# Antibody variants against a bacterial BON domain-containing protein

Target, a BON domain-containing protein: MTTYPCCYEVRLDGRLDERWAGWFDGMTVTTDGDGTTTLRGPLVDQAALHGLLRRVHDLGLALVSVTRLDPGH

Starting antibody Fv, with its heavy chain (HC) and light chain (LC) each numbered sequentially: VH: EVQLVESGGGLVQPGGSLKLSCAASGFTISSYNMNWVRQAPGKGLEWVARINFNKLFHDTYYADSVKDRFTISRDDSKNTAYLQMNNLKTEDTAVYYCARERLYYPGSIDYWGQGTLVTVSS VL: QTVVTQEPSLTVSPGGTVTLTCGSSTGVGTNGQAANWVQQKPGQAPRGLIGSADIRLSGTPARFSGSLLGGKAALTLSGVQPEDEAEYYCLLAVPPTFVFGGGTKLTVL

This is the structural model for those sequences.
Amino acid sequence: MTTYPCCYEVRLDGRLDERWAGWFDGMTVTTDGDGTTTLRGPLVDQAALHGLLRRVHDLGLALVSVTRLDPGH
Amino acid sequence: EVQLVESGGGLVQPGGSLKLSCAASGFTISSYNMNWVRQAPGKGLEWVARINFNKLFHDTYYADSVKDRFTISRDDSKNTAYLQMNNLKTEDTAVYYCARERLYYPGSIDYWGQGTLVTVSS
Amino acid sequence: QTVVTQEPSLTVSPGGTVTLTCGSSTGVGTNGQAANWVQQKPGQAPRGLIGSADIRLSGTPARFSGSLLGGKAALTLSGVQPEDEAEYYCLLAVPPTFVFGGGTKLTVL
């Protein structure tokens, strides 16, 4: 049985400060120095991932990347 | 200098159609979310429609009052946004403004056009 | 279905301080919604003053400040000038859309 990591890193081309964290339930919001934002945190399944991507889309920001993070190794 | 110039307003009968244009200068709209906002005579501002800049998801969003009658669009090669208005009603009478969302700060509007008047009257 | 509520009118003396508020049926500062403040003088197009709740937009005088407090957005004018007599709209981003308040008519007497 394959164990999937619960954590994702999603990078956005746009500046979101901590006041937007409530929009992204359970994700840490970090504004990077290059005009991008990183969302990082647990997503329990593909439906949760697609819900997060829908929220990004509804903001009207460009998605830079989605990376699934392995919990160690 | 950033400018937004609306055009295409005029007098139209109920049930008629108009297409508004918002010509941008001083910036390229290809990276910006664009909006239409209207103001009926003597009334407040009402948000009408929004179009995202992202080419893969050029999604459009509408106020309930205009849904299925109005279509927002953009032609990035002409640096212009549009509002196609069909099946116009007297309550659509308003000055229509084009507005730009700030780059990198979603949900923030920084520049407005001067407006174009649409009058829907028998 | 978000409803944005503003005071219908307020009066302030020149040089005074006034605070306009913007309430939302779904809350402003606890759910990531961003407030915009827009000024409109009689016979003129709207002009953006404040974006992202507290960022002064280009050309906005320093006497205007935005904030989030107690689940509301606030626009504070300190040292009010006669030319500040205008209508002030709160505009909340409720992604993917926006919702305007009814506007506050500010009279400077």

Every structure and outcome here comes from a computational prediction, and none from an experiment.

## The target's tryptophans and the nearby backbone

Problem: What is the predicted effect of LC p.Ala34Gln, in CDR-L1, on binding?

Solution: Positive. Glutamine lies against target Trp20, as alanine does, and HC Pro106 now reaches that tryptophan too. The longer side chain may help the two chains enclose the ring. This variant becomes the baseline, the best design so far, on which the next swap is made.

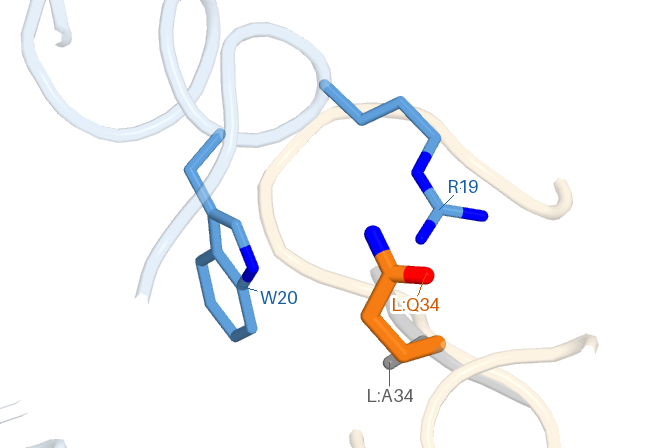
LC p.Ala34Gln, with the old side chain gray, the new one orange, and target Arg19 and Trp20 blue. Dashes in these pictures mark polar contacts in a single prediction; the description keeps to bonds found in a majority of the models.

Problem: Is modelled binding lower or higher after HC p.Arg50Tyr, in CDR-H2?

Solution: Much lower. Arginine hydrogen-bonds to the backbone of target Asp58 and Leu59, whereas the tyrosine variant cannot be placed reliably. A single hydroxyl probably cannot replace arginine's several hydrogen-bond donors.

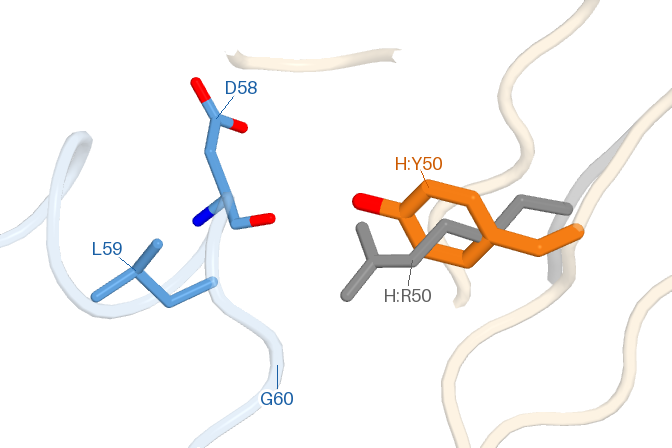
HC p.Arg50Tyr, overlaid on the baseline pose, with target Asp58, Leu59 and Gly60.

Problem: How is HC p.Pro106Ser, in CDR-H3, expected to fare against the baseline?

Solution: It fares far worse. Proline nestles among target Leu16, Trp20, Leu59 and Leu61, and with serine the pose becomes uncertain. A small polar side chain likely suits this hydrophobic cluster poorly, and the loop may lose rigidity.

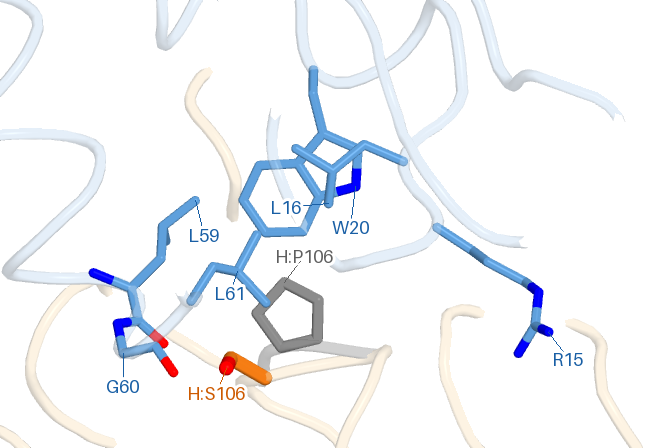
HC p.Pro106Ser, overlaid on the baseline pose, with target Leu16, Trp20, Leu59 and Leu61.

Problem: Can LC p.Gly32Arg, in CDR-L1, be regarded as beneficial?

Solution: No, it is predicted to be highly detrimental. Glycine only grazes target Trp20 and Trp23, yet arginine leaves no dependable complex. Such faint contacts explain little; perhaps space is tight, or the loop needs glycine's backbone freedom.

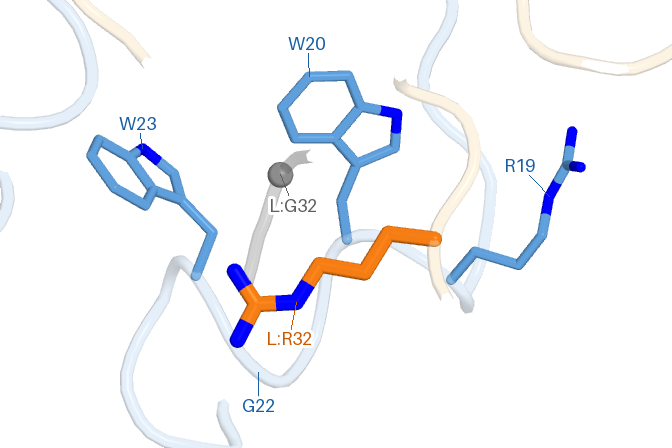
LC p.Gly32Arg, overlaid on the baseline pose, with target Trp20 and Trp23.

## Around target Leu59

Problem: Does the HC p.Gly107Met variant, altered in CDR-H3, lose affinity?

Solution: No, it gains predicted affinity. Glycine has no stable contact, while methionine reaches target Leu59, plausibly extending the hydrophobic surface beside HC Pro106. The swap joins the baseline.

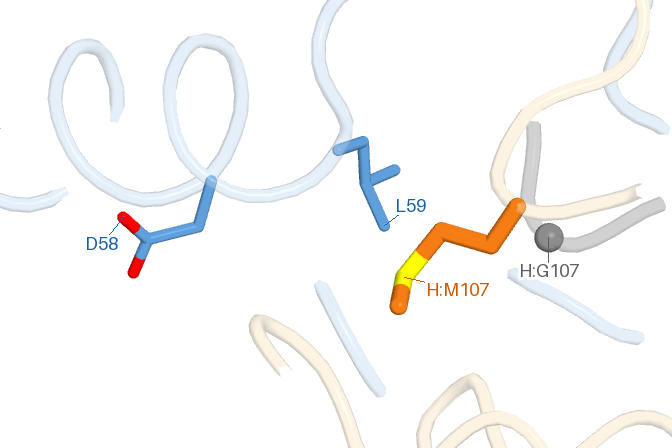
HC p.Gly107Met with target Asp58 and Leu59.

Problem: Is LC p.Pro95Met, in CDR-L3, affinity-enhancing, affinity-reducing or affinity-neutral?

Solution: Affinity-reducing, as modelled. Proline rests on target Trp23 and Leu59. Methionine keeps both and adds target Trp20 and Asp58, but HC Met107 loses its contact with target Leu59. The methionines may compete for space, or the loop may miss proline's stiffness.

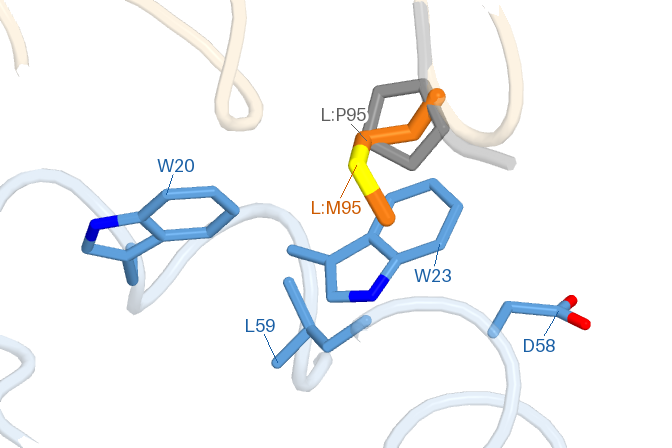
LC p.Pro95Met with target Trp20, Trp23, Asp58 and Leu59.

## Target Gly60 and the leucine cluster

Problem: What effect is HC p.Asn33Asp, in CDR-H1, expected to have on binding?

Solution: Strongly negative. Asparagine hydrogen-bonds to the backbone of target Gly60, and the aspartate variant finds no convincing pose. Since the two are similar in size, a negative charge near backbone carbonyls is the likely difficulty.

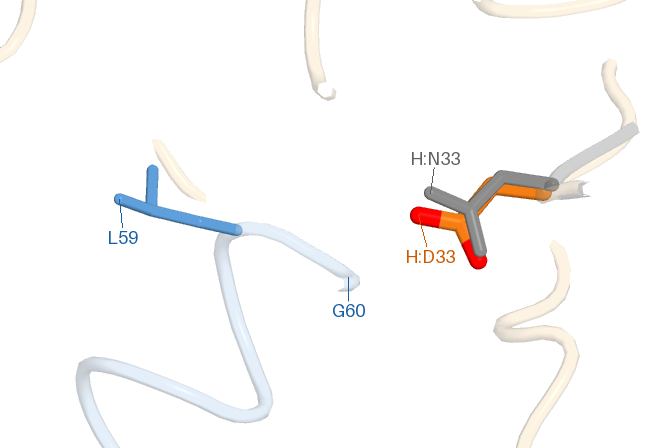
HC p.Asn33Asp, overlaid on the baseline pose, with target Leu59 and Gly60.

Problem: Is computed binding lower or higher after HC p.Asn33Tyr?

Solution: Much lower. In place of the baseline's bond to target Gly60 there is only an uncertain arrangement. An aromatic ring may be too bulky this close to the target's backbone.

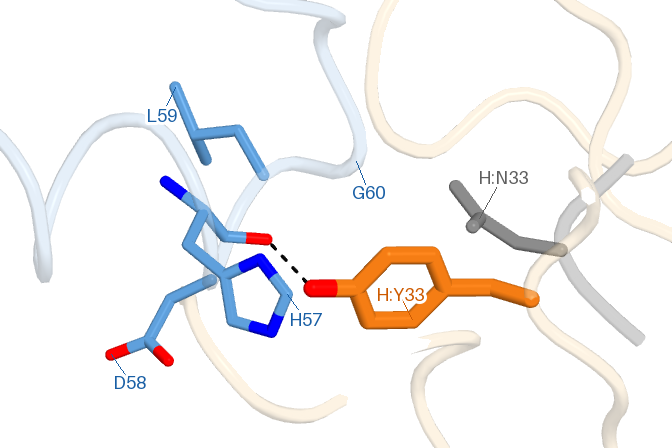
HC p.Asn33Tyr with target His57 through Gly60.

Problem: How does HC p.Pro106Phe fare compared with the baseline?

Solution: Far worse, in the prediction. Proline's fit against target Trp20 and the leucines gives way to an unreliable pose. Phenylalanine is hydrophobic too, which suggests that size and backbone shape also matter here.

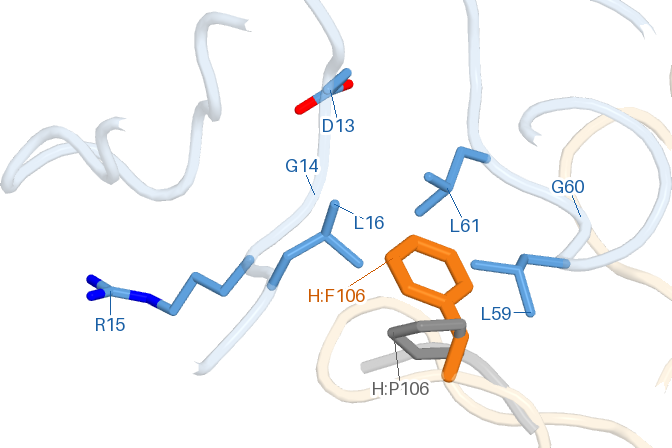
HC p.Pro106Phe with target Leu16, Leu59 and Leu61.

Problem: Can HC p.Asn106 in place of proline, that is p.Pro106Asn, be considered beneficial?

Solution: No, it is severely detrimental to modelled binding. Asparagine keeps target Trp20 but loses the leucines, and HC Asn54 no longer lies against target His57. As with serine, a polar group seems a poor substitute for the compact nonpolar ring.

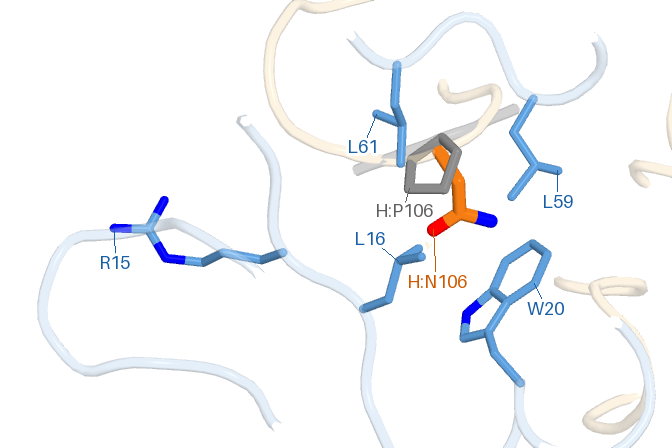
HC p.Pro106Asn with target Leu16, Trp20, Leu59 and Leu61.

## Polar residues on the target's helices

Problem: Does the LC p.Asp54Ile variant, altered in CDR-L2, lose affinity?

Solution: No, predicted affinity is about preserved. Aspartate forms a salt bridge with target Arg19, which isoleucine merely brushes. LC Ser52 gains a hydrogen bond to that arginine, possibly compensating, while HC Asn54 loses its packing with target His57. The baseline keeps aspartate.

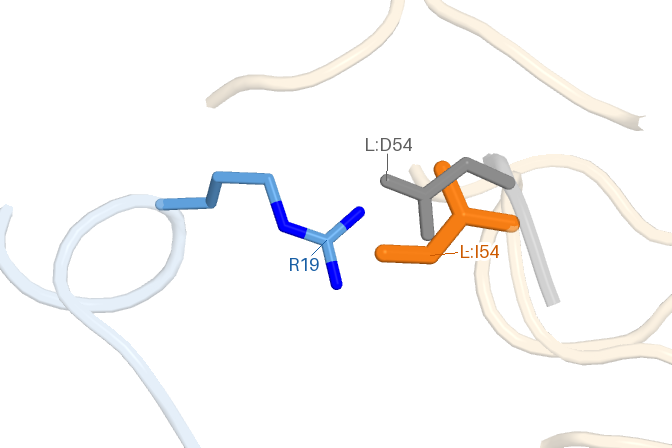
LC p.Asp54Ile with target Arg19.

Problem: Does HC p.Asn52Glu, in CDR-H2, count as affinity-enhancing, affinity-reducing or affinity-neutral?

Solution: Sharply affinity-reducing, by computation. Asparagine sits against target His57 and hydrogen-bonds to its backbone; with glutamate, no trustworthy complex emerges. Glutamate is longer, charged and lacks a side-chain donor, any of which could spoil this fit.

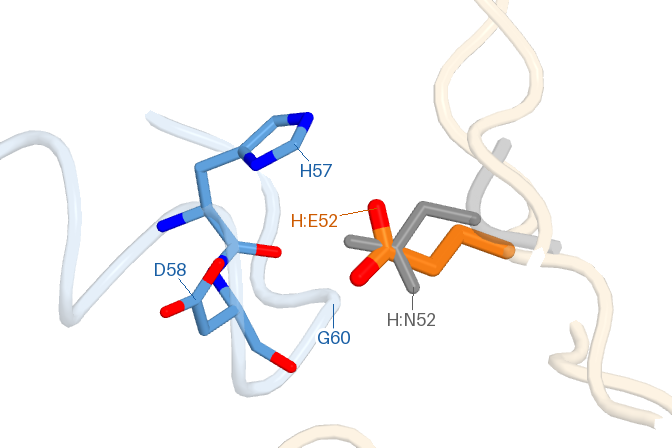
HC p.Asn52Glu with target His57, Asp58 and Gly60.

Problem: What is the predicted effect of LC p.Pro96Arg, in CDR-L3?

Solution: Negative. Proline leans on target Asp58. Arginine keeps that contact, adds a salt bridge to it and reaches target Trp23, but LC Pro95 comes away from target Leu59. The new charge pair apparently fails to repay the disturbance to the loop.

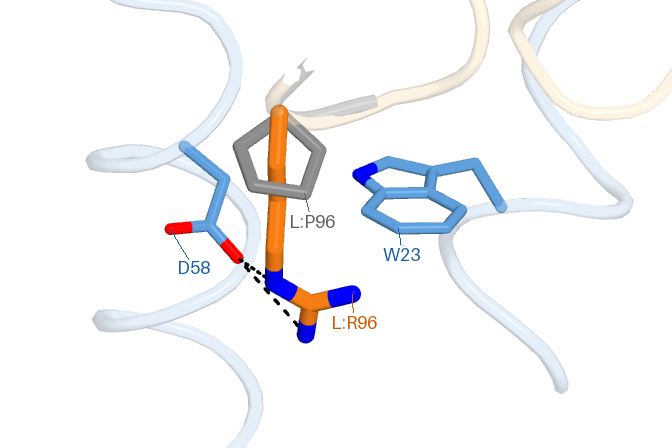
LC p.Pro96Arg with target Trp23 and Asp58.

## CDR-H1, CDR-L1 and CDR-H2

Problem: Is expected binding lower or higher after HC p.Asn33Val?

Solution: Higher. Valine trades the hydrogen bond to target Gly60 for packing against it. HC Tyr61 also settles against target Asp58, while HC Phe53 loses target Leu61. Taken with aspartate and tyrosine, this suggests that being compact and uncharged matters more here than hydrogen bonding. Valine enters the baseline.

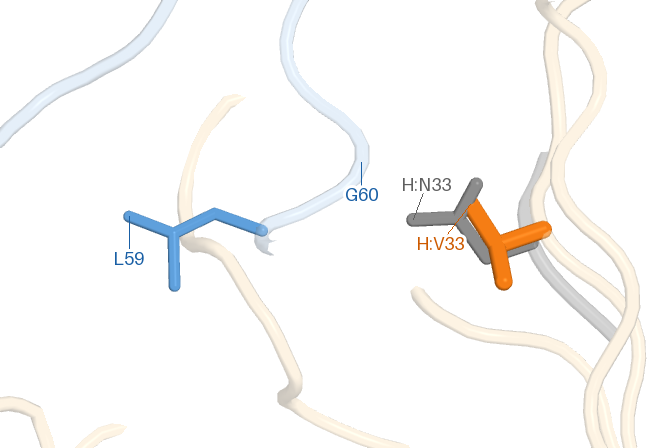
HC p.Asn33Val with target Leu59 and Gly60.

Problem: How does LC p.Asn31Ser, in CDR-L1, fare against the baseline?

Solution: About equally, as modelled. Both side chains only skim target Arg19, Gly22 and Trp23, so little seems to depend on which is present. Asparagine stays.

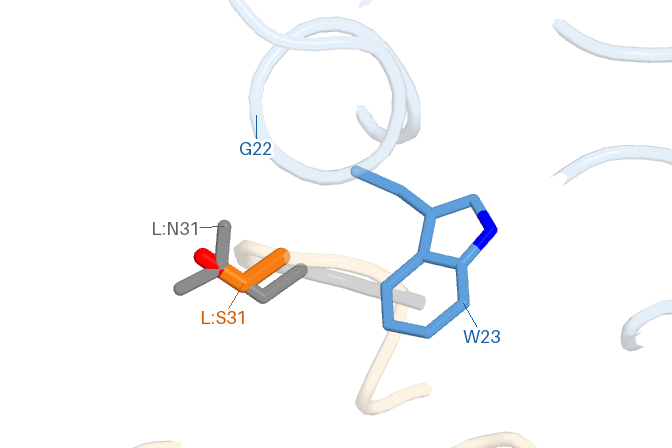
LC p.Asn31Ser with target Gly22 and Trp23.

Problem: Is HC p.Phe53Ile, in CDR-H2, beneficial for engaging the target?

Solution: No, it is predicted to be detrimental. Phenylalanine covers target Gly60 and Ala62, while isoleucine scarcely reaches the glycine. HC Asn54 gains a hydrogen bond to target His57, but the broad ring against this loop appears to be worth more.

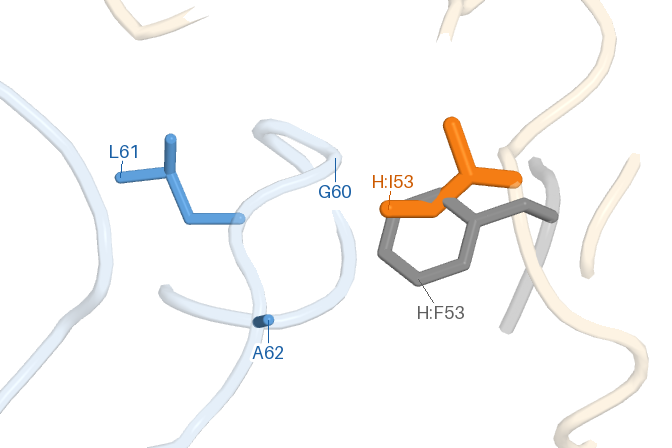
HC p.Phe53Ile with target Gly60, Leu61 and Ala62.

Problem: Does the HC p.His58Lys variant, altered in CDR-H2, lose affinity?

Solution: No, computed affinity is essentially unchanged. Either residue hydrogen-bonds to target His57 through its own backbone, which probably explains the tolerance. The baseline retains histidine.

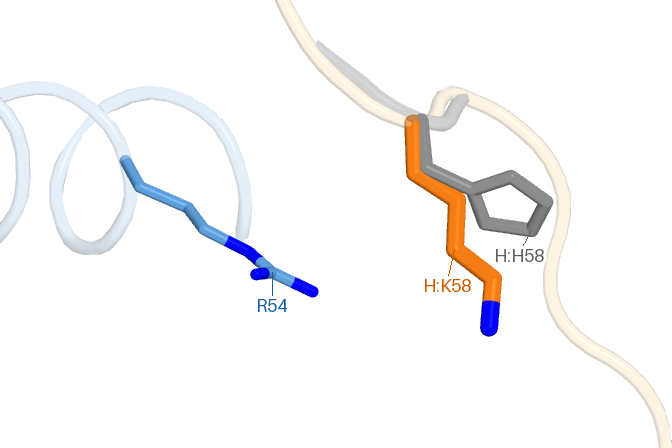
HC p.His58Lys with target Arg54.

## The whole interface

The best design combines LC p.Ala34Gln, HC p.Gly107Met and HC p.Asn33Val. It ranks far above the start in predicted binding, and its interface is modelled with confidence.

Final sequence: VH: EVQLVESGGGLVQPGGSLKLSCAASGFTISSYVMNWVRQAPGKGLEWVARINFNKLFHDTYYADSVKDRFTISRDDSKNTAYLQMNNLKTEDTAVYYCARERLYYPMSIDYWGQGTLVTVSS VL: QTVVTQEPSLTVSPGGTVTLTCGSSTGVGTNGQQANWVQQKPGQAPRGLIGSADIRLSGTPARFSGSLLGGKAALTLSGVQPEDEAEYYCLLAVPPTFVFGGGTKLTVL

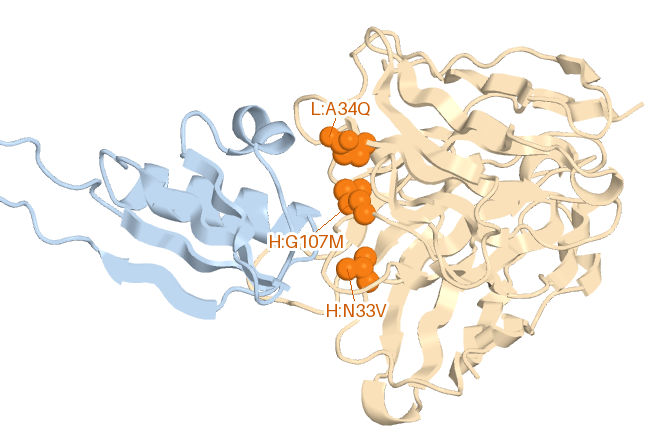
The final complex, with the target pale blue, the binder pale orange, and side chains that differ from the start as orange spheres.

The predictions favor close-fitting cover over the target's leucines and tryptophans: proline at HC 106, methionine at HC 107, glutamine at LC 34, and the proline pair at LC 95 and 96. Along target His57 to Ala62, they favor hydrogen bonds to the backbone from HC Arg50 and HC Asn52, a compact nonpolar residue at HC 33, and an aromatic ring at HC 53. LC 31, LC 54 and HC 58 each tolerate the one swap tried.

They disfavor acidic residues at HC 33 and 52, large rings at HC 33, 50 and 106, polar residues at HC 106, and arginine in place of LC Gly32. They also discourage longer CDR-L3 side chains that add contacts while a neighbor loses its hold on target Leu59.